# Shaping an antibody against FliT

The surface this antibody covers is mostly helical, mixes hydrophobic, polar and charged side chains, and includes the target's N-terminus. It belongs to the flagellar protein FliT from Thiomicrorhabdus arctica. All structures and binding outcomes here are computational estimates, and none has been measured.

Target sequence: MNALEMTKLQLLSHSKNMLDAAQQSDWSRLSALENGWLEQLQTSVSQYGNELTQVGLEILKDNQKIQTCVESKQKTLSKELGQNTKNISSIKSYLE

Starting antibody Fv: VH: EVQLVESGGGLVQPGGSLRLSCAASGFRIKYNVIHWVRQAPGKGLEWVAYIADALDSTSYADSVKGRFTISADTSKNTAYLQMNSLRAEDTAVYYCARLWQSLFPFNSYNYPEFDDYWGQGTLVTVSS VL: DIQMTQSPSSLSASVGDRVTITCRASQSIGNDLAWYQQKPGKAPKLLIYSASSLQSGVPSRFSGSRSGTDFTLTISSLQPEDFATYYCQQNYDDPYTFGQGTKVEIK

Backbone model:
Amino acid sequence: MNALEMTKLQLLSHSKNMLDAAQQSDWSRLSALENGWLEQLQTSVSQYGNELTQVGLEILKDNQKIQTCVESKQKTLSKELGQNTKNISSIKSYLE
Amino acid sequence: EVQLVESGGGLVQPGGSLRLSCAASGFRIKYNVIHWVRQAPGKGLEWVAYIADALDSTSYADSVKGRFTISADTSKNTAYLQMNSLRAEDTAVYYCARLWQSLFPFNSYNYPEFDDYWGQGTLVTVSS
Amino acid sequence: DIQMTQSPSSLSASVGDRVTITCRASQSIGNDLAWYQQKPGKAPKLLIYSASSLQSGVPSRFSGSRSGTDFTLTISSLQPEDFATYYCQQNYDDPYTFGQGTKVEIK
């Protein structure tokens, strides 16, 4: 498996782990998984560019589902996740 | 709880076919790499194949290329190894495994989805 | 294909001994090497990843090091539960080849 394939799988697997955490209301795990996530996405997109387009579309879809889970939960988690929602939303701009 | 459970091993004649199953629980096989590793009786470990289903990516050892096919059914969270044209030298315990998930510090949190796991193995005997 | 030459094939040692096992890769693989322990009738267990990183739950008497294409597994003070067969595996490129193994036996 080459470096691009490995990067694609790492990004997809991480996104699904975050979605699973959100859907299970495991907010401490979601917060831990978001630590360093945006930085890894930025680095990966800088290195591979448009080769990550399909992976990025899947990540954006997962992020939208995560946002829905967070919004239906509510303000007590908003402070720790509010900054993350903005950071996750910037994923879309890297893929355009 | 993360588990990998192999099944489908048994006795088969040379030239025969057998399909092994690797049932996964506690994680999604679609977004992970599943490997098959075999060990002939009294011998060392030999890597056989991998599948990265989310990428439509597979690879095989030269000793099995053209005879074995790795696949996945994500609705059952199960990987398969279809073994055709079996030979005596294919006699081994076959392990499925999820390997090297801790290689990436970003993904090396103390959560089950980032640890490496092996099944218990299933014995395949190819003999007349 | 990347070949892994592991030595020795077997060794005898006493509890408390320092044990050293080596693997050499046939080409540069960076730090993309893992060490496994296997006991009879059991699946392999990961000890060391990335040449020198200790897997969670593995005792600190195990260590790994690299010099170029030469890799070393060291057990600083052998314990009774350490009598097993040890394998290196490169994970740089497929096929992901193993060394032939080193059996550590009671002296």

Numbering is sequential along each chain, and antibody residues are marked VH or VL. Each candidate is compared with the parent sequence, the best design so far.

## 1. VH Y109→G, VH F114→M and VL D94→S

Problem: In CDR-H3, VH Y109 hydrogen-bonds to the backbone of target A32 and N35 and lies against A32 and L33. VH F114 also meets target L33, while VL D94 in CDR-L3 hydrogen-bonds to the target M1 backbone. Would replacing them with glycine, methionine and serine, respectively, make predicted binding worse or better?

Solution: Worse, so the parent sequence stays. VH G109 has no lasting contact, VH M114 only grazes target H14, and VL S94 only grazes target M1. Lost aromatic packing and hydrogen bonds probably contribute, but no single replacement can be blamed.

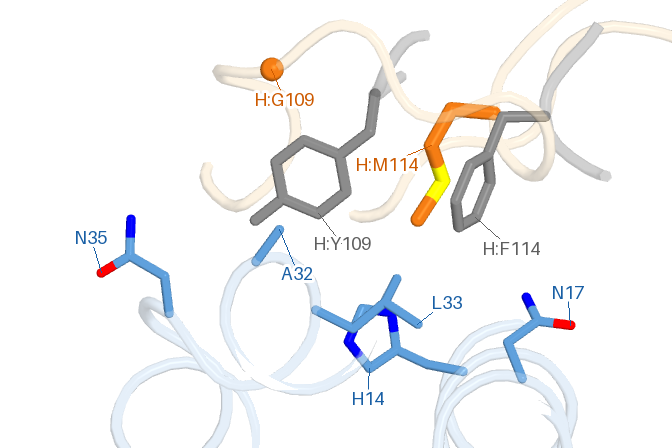
VH Y109→G and F114→M, with old side chains in gray, new ones in orange, and target H14, N17, A32, L33 and N35 in blue. Only one of the repeated predictions is pictured each time, with dashes for its possible hydrogen bonds; a bond that most other predictions lack is treated as absent in the text.

## 2. VH S57→K, VH P112→E and VL N91→D

Problem: VH S57 in CDR-H2 hydrogen-bonds to target E5, while VH P112 and VL N91 make no stable target contact. Would lysine, glutamate and aspartate at these respective positions mature affinity in the model?

Solution: Yes, predicted affinity improves, and this candidate becomes the parent sequence. VH K57 rests against target E5 and forms a salt bridge with it, while the other two still lack stable contacts. Pairing opposite charges is a plausible cause, though that replacement is never tested alone.

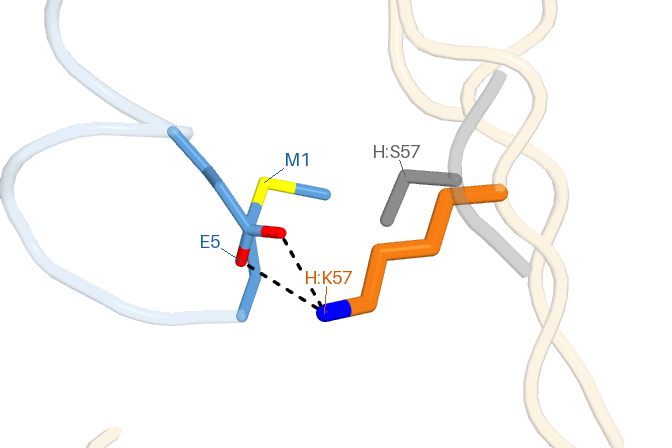
VH S57→K with target M1 and E5.

## 3. VH A52→V

Problem: VH A52 in CDR-H2 lightly brushes target M1 and L9. In predicted binding, is valine an improvement or a regression?

Solution: A large regression, and alanine stays. Valine presses against target L9, and the antibody shifts on FliT. The branched side chain probably needs more room than this spot offers.

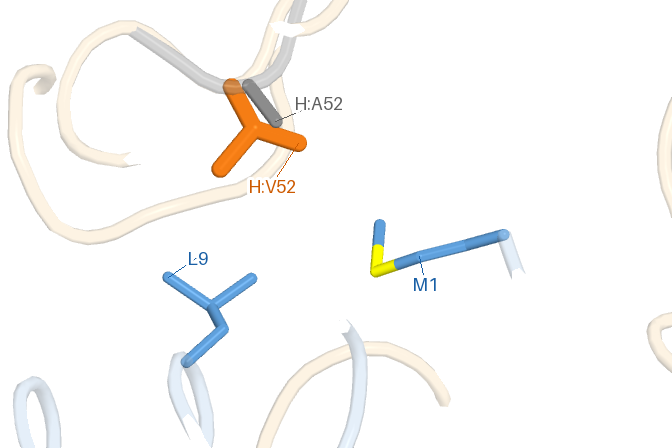
VH A52→V with target M1 and L9.

## 4. VH L103→A

Problem: VH L103 in CDR-H3 just reaches target Q10. Claim: alanine here makes a better predicted binder. Agree or disagree?

Solution: Disagree; it is about equal, and the parent sequence stands. Alanine also grazes target Q10, suggesting that leucine's bulk adds little.

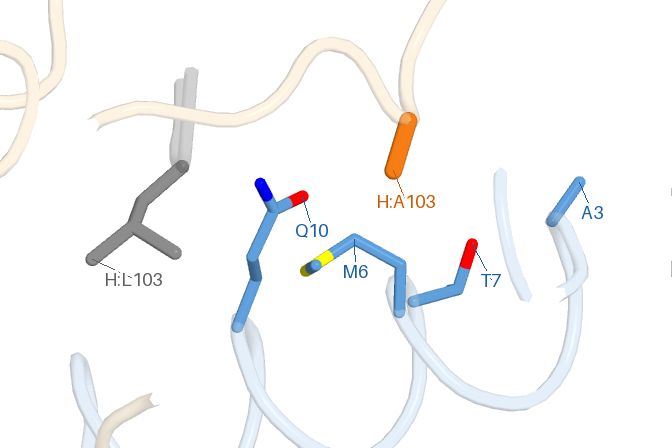
VH L103→A, with the old binder overlaid on the new pose, near target A3, M6, T7 and Q10.

## 5. VH L103→S

Problem: Serine now replaces the same leucine at the edge of target Q10. What's the verdict?

Solution: Neutral. Predicted binding is essentially unchanged, and serine is not kept. It hydrogen-bonds to target Q10, and VH E113 gains a hydrogen bond to target N17. Such bonds may do little more than replace bonds to water.

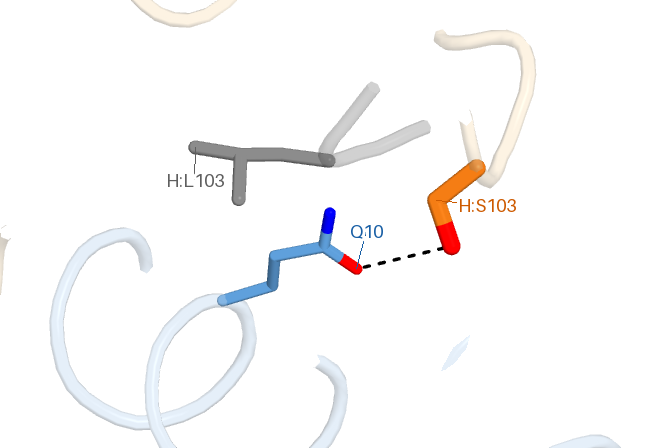
VH L103→S, with the old binder overlaid on the new pose, beside target Q10.

## 6. VH Y31→H

Problem: VH Y31 in CDR-H1 lies against target S13 and K16, with a backbone hydrogen bond to S13. Hypothetically, would histidine make binding worse or better?

Solution: Far worse in the prediction, so tyrosine stays. The candidate cannot be placed reliably on FliT, leaving no new contacts to interpret. The smaller, more polar ring may cover this helix poorly.

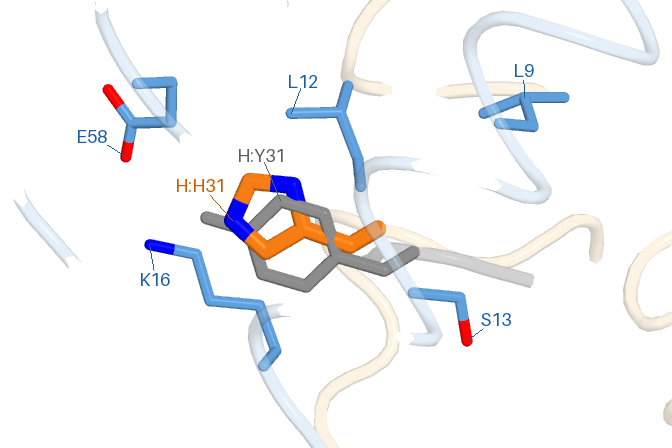
VH Y31→H with target L9, L12, S13, K16 and E58.

## 7. VH N32→T, VH Q101→T and VL D94→Y

Problem: VH N32 in CDR-H1 skims target L9 and S13, VH Q101 in CDR-H3 rests on target M6, and VL D94 hydrogen-bonds to the target M1 backbone. Would two VH threonines and a VL tyrosine be expected to mature affinity?

Solution: No, predicted affinity erodes sharply, and the candidate is dropped. The threonines keep similar contacts, but VL Y94 loses the hydrogen bond. The antibody shifts, bringing VH R28 near target K16, another positive charge. Both effects may hurt, although the replacements cannot be judged separately.

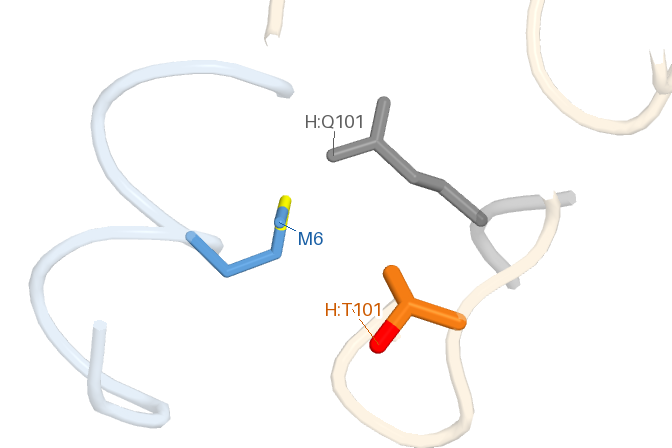
VH Q101→T, with the old binder overlaid on the new pose, beside target M6.

## 8. VH Y50→F, VH N107→Q and VH Y111→W

Problem: VH Y50 in CDR-H2 contacts target M1. In CDR-H3, VH N107 has no stable partner and VH Y111 meets target R29 and L33. Are phenylalanine, glutamine and tryptophan, respectively, a predicted improvement or a regression?

Solution: Neither; the candidate performs on par and is set aside. VH F50 still meets target M1, suggesting that the hydroxyl is dispensable, and VH Q107 remains unengaged. VH W111 lies against target H14, G36, W37 and Q40 and hydrogen-bonds to the N35 backbone, perhaps trading one patch for an equivalent one.

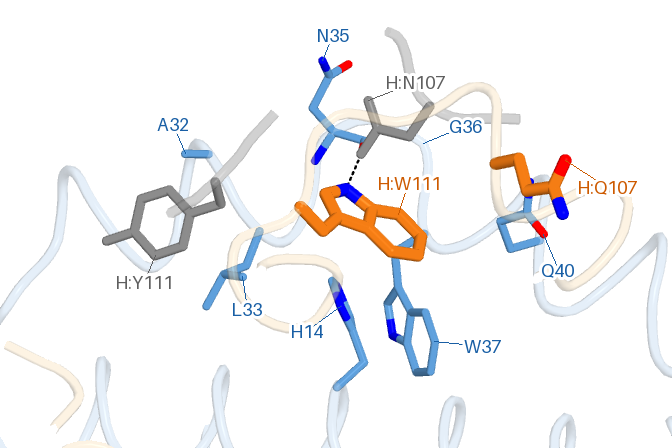
VH Y111→W and N107→Q with target residues including H14, L33, N35, W37 and Q40.

## 9. VH N32→Y

Problem: VH N32 makes only glancing contact with target L9 and S13. Claim: tyrosine here beats the parent sequence. Agree or disagree?

Solution: Agree, it is predicted to bind better and is carried forward. Tyrosine settles against target S13 and hydrogen-bonds to N17, although VH E113 loses its packing on target N17. The longer side chain probably spans a gap that asparagine cannot.

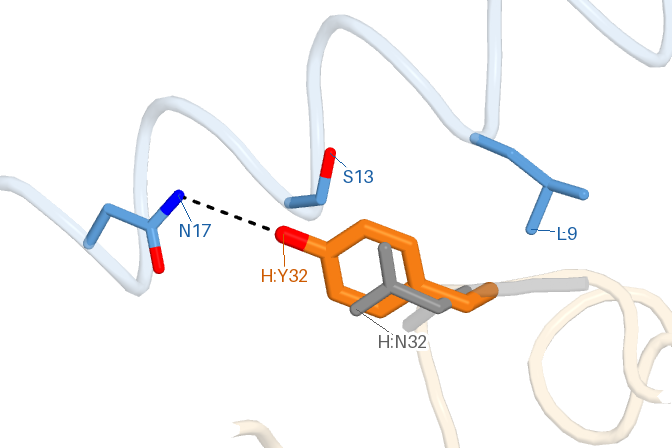
VH N32→Y with target L9, S13 and N17.

## 10. VH Y31→L

Problem: VH Y31 now covers target L12, S13 and K16. What's the verdict on leucine?

Solution: Unfavourable, with much weaker predicted binding, so tyrosine remains. Leucine keeps target S13 and K16 but loses L12, and neighbouring VH Y32 no longer rests on target S13. Together with the histidine result, this suggests that neither a small ring nor hydrophobicity alone can stand in for tyrosine.

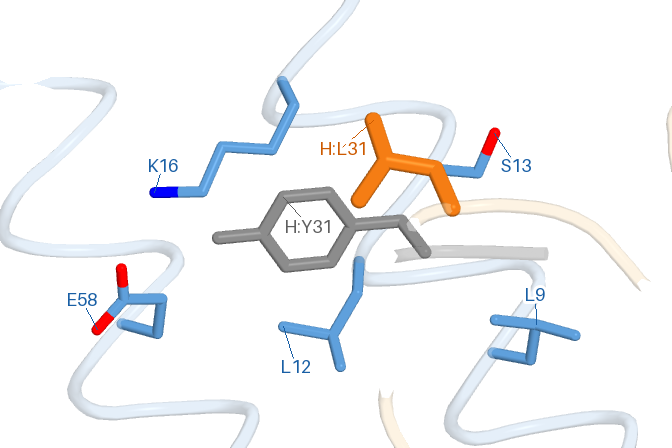
VH Y31→L with target L9, L12, S13, K16 and E58.

## 11. VH L103→Q

Problem: In the current parent sequence, VH L103 sits against target A3 and M6. Would glutamine make modelled binding worse or better?

Solution: Better, and this candidate becomes the parent sequence. Glutamine only brushes target M1, N2, A3 and M6. Elsewhere, VH E112 gains a salt bridge with target R29, while VH Y109 loses its packing on target A32. The loop may settle differently, but glutamine's own contacts do not explain the gain.

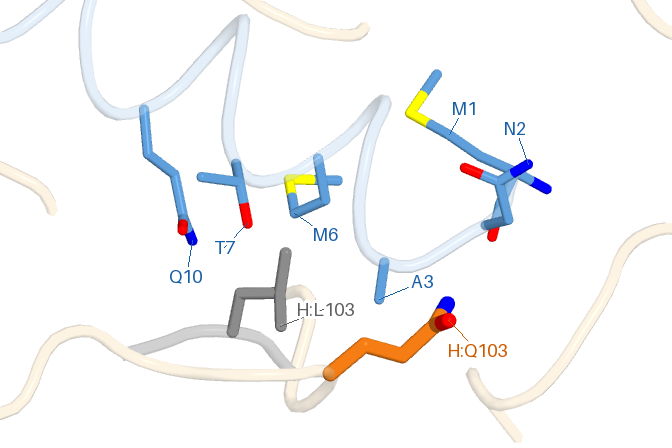
VH L103→Q with target M1, N2, A3, M6, T7 and Q10.

## 12. VH F104→W

Problem: VH F104 in CDR-H3 scarcely reaches target Q10. Would tryptophan count as an affinity-maturing replacement in the model?

Solution: No, predicted affinity stays flat, and phenylalanine is retained. The larger ring does lie against target Q10, but covering this polar side chain apparently earns little.

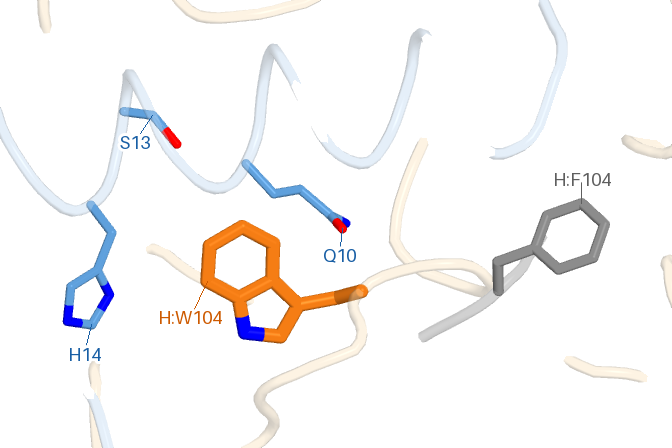
VH F104→W, with the old binder overlaid on the new pose, near target Q10, S13 and H14.

## 13. VH F104→T

Problem: Small, polar threonine now replaces the same ring grazing target Q10. In predicted binding, is this an improvement or a regression?

Solution: Neither; it is level with the parent sequence, which stays. Threonine makes no lasting contact, and the salt bridge between VH E112 and target R29 disappears. Neither the ring nor that bridge seems essential.

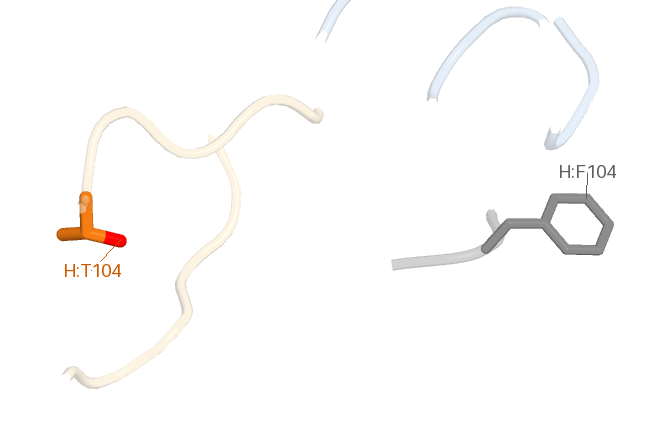
VH F104→T, with the old binder overlaid on the new pose and no target residue near enough to draw.

## 14. VH Q103→M, VH F106→L and VH S108→P

Problem: In CDR-H3, VH Q103 skims target M1, N2, A3 and M6, VH F106 rests on target Q10, and VH S108 grazes target Q40. Claim: methionine, leucine and proline, respectively, make a better predicted binder. Agree or disagree?

Solution: Disagree; it is about equal and is not adopted. VH M103 lies against target A3 and M6, VH L106 meets target Q40, and VH P108 has no stable partner. This stretch appears adaptable, though opposing effects could be cancelling.

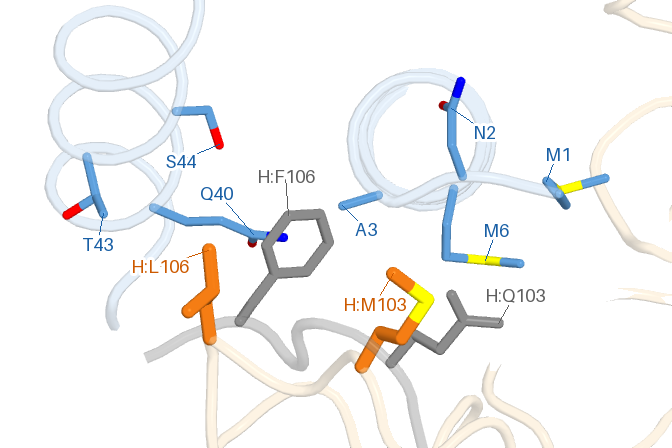
VH Q103→M and F106→L with target residues including A3, M6, Q40 and T43.

## 15. VH N107→P

Problem: VH N107 now makes faint contact with target Q40. What's the verdict on proline, which restricts the backbone?

Solution: Neutral. Computed binding is about the same, so the parent sequence stands. Proline has no lasting target contact, while VH F106 gains one with target T43. The side chain at VH 107 probably contributes little.

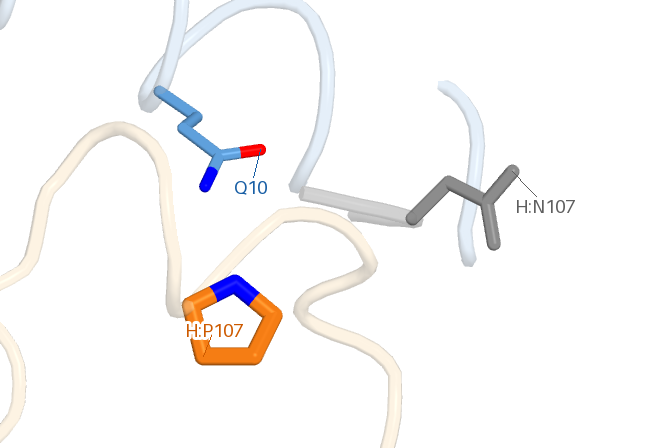
VH N107→P, with the old binder overlaid on the new pose, near target Q10.

## What this target wants

Candidate 11 is the best overall, carrying VH N32→Y, S57→K, L103→Q and P112→E, plus VL N91→D. It is predicted to bind far better than the starting design, with a confidently modelled interface.

Final design: VH: EVQLVESGGGLVQPGGSLRLSCAASGFRIKYYVIHWVRQAPGKGLEWVAYIADALDKTSYADSVKGRFTISADTSKNTAYLQMNSLRAEDTAVYYCARLWQSQFPFNSYNYEEFDDYWGQGTLVTVSS VL: DIQMTQSPSSLSASVGDRVTITCRASQSIGNDLAWYQQKPGKAPKLLIYSASSLQSGVPSRFSGSRSGTDFTLTISSLQPEDFATYYCQQDYDDPYTFGQGTKVEIK

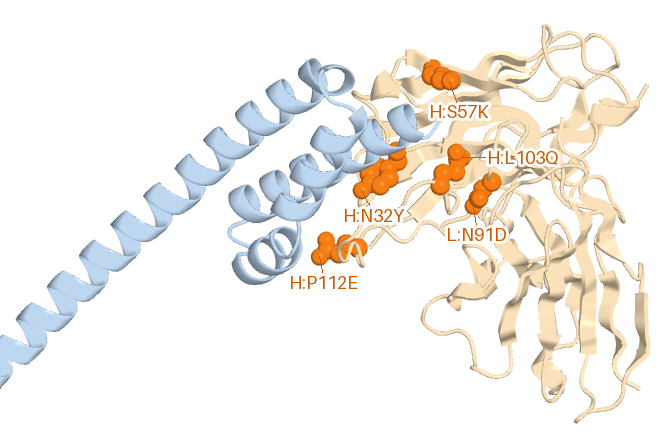
The whole final complex, with FliT in pale blue, the antibody in pale orange and side chains that differ from the start as orange spheres.

The predictions favour tyrosines at VH 31 and 32, which together engage target L12, S13, K16 and N17. Complementary charges flank this patch, with VH R28 facing target D20 and VH K57 facing target E5. Hydrophobic VH L55 lies across target E5, K8 and L9. Target M1 is held by packing from VH V33 and Y50 and by hydrogen bonds from VL D94 and Y96 to its backbone.

In CDR-H3, VH Q101 and F106 rest on target M6 and Q10, while polar VH N110, E112 and E113 pair with target H14, R29 and N17, respectively. Glutamine is the best of the single replacements tried at VH 103, and VH 104 and 107 tolerate quite different side chains.

The predictions argue against histidine or leucine at VH 31 and extra bulk at VH 52. Keeping VL D94 and the aromatics at VH 109 and 114 is also prudent, although that evidence comes only from combined replacements.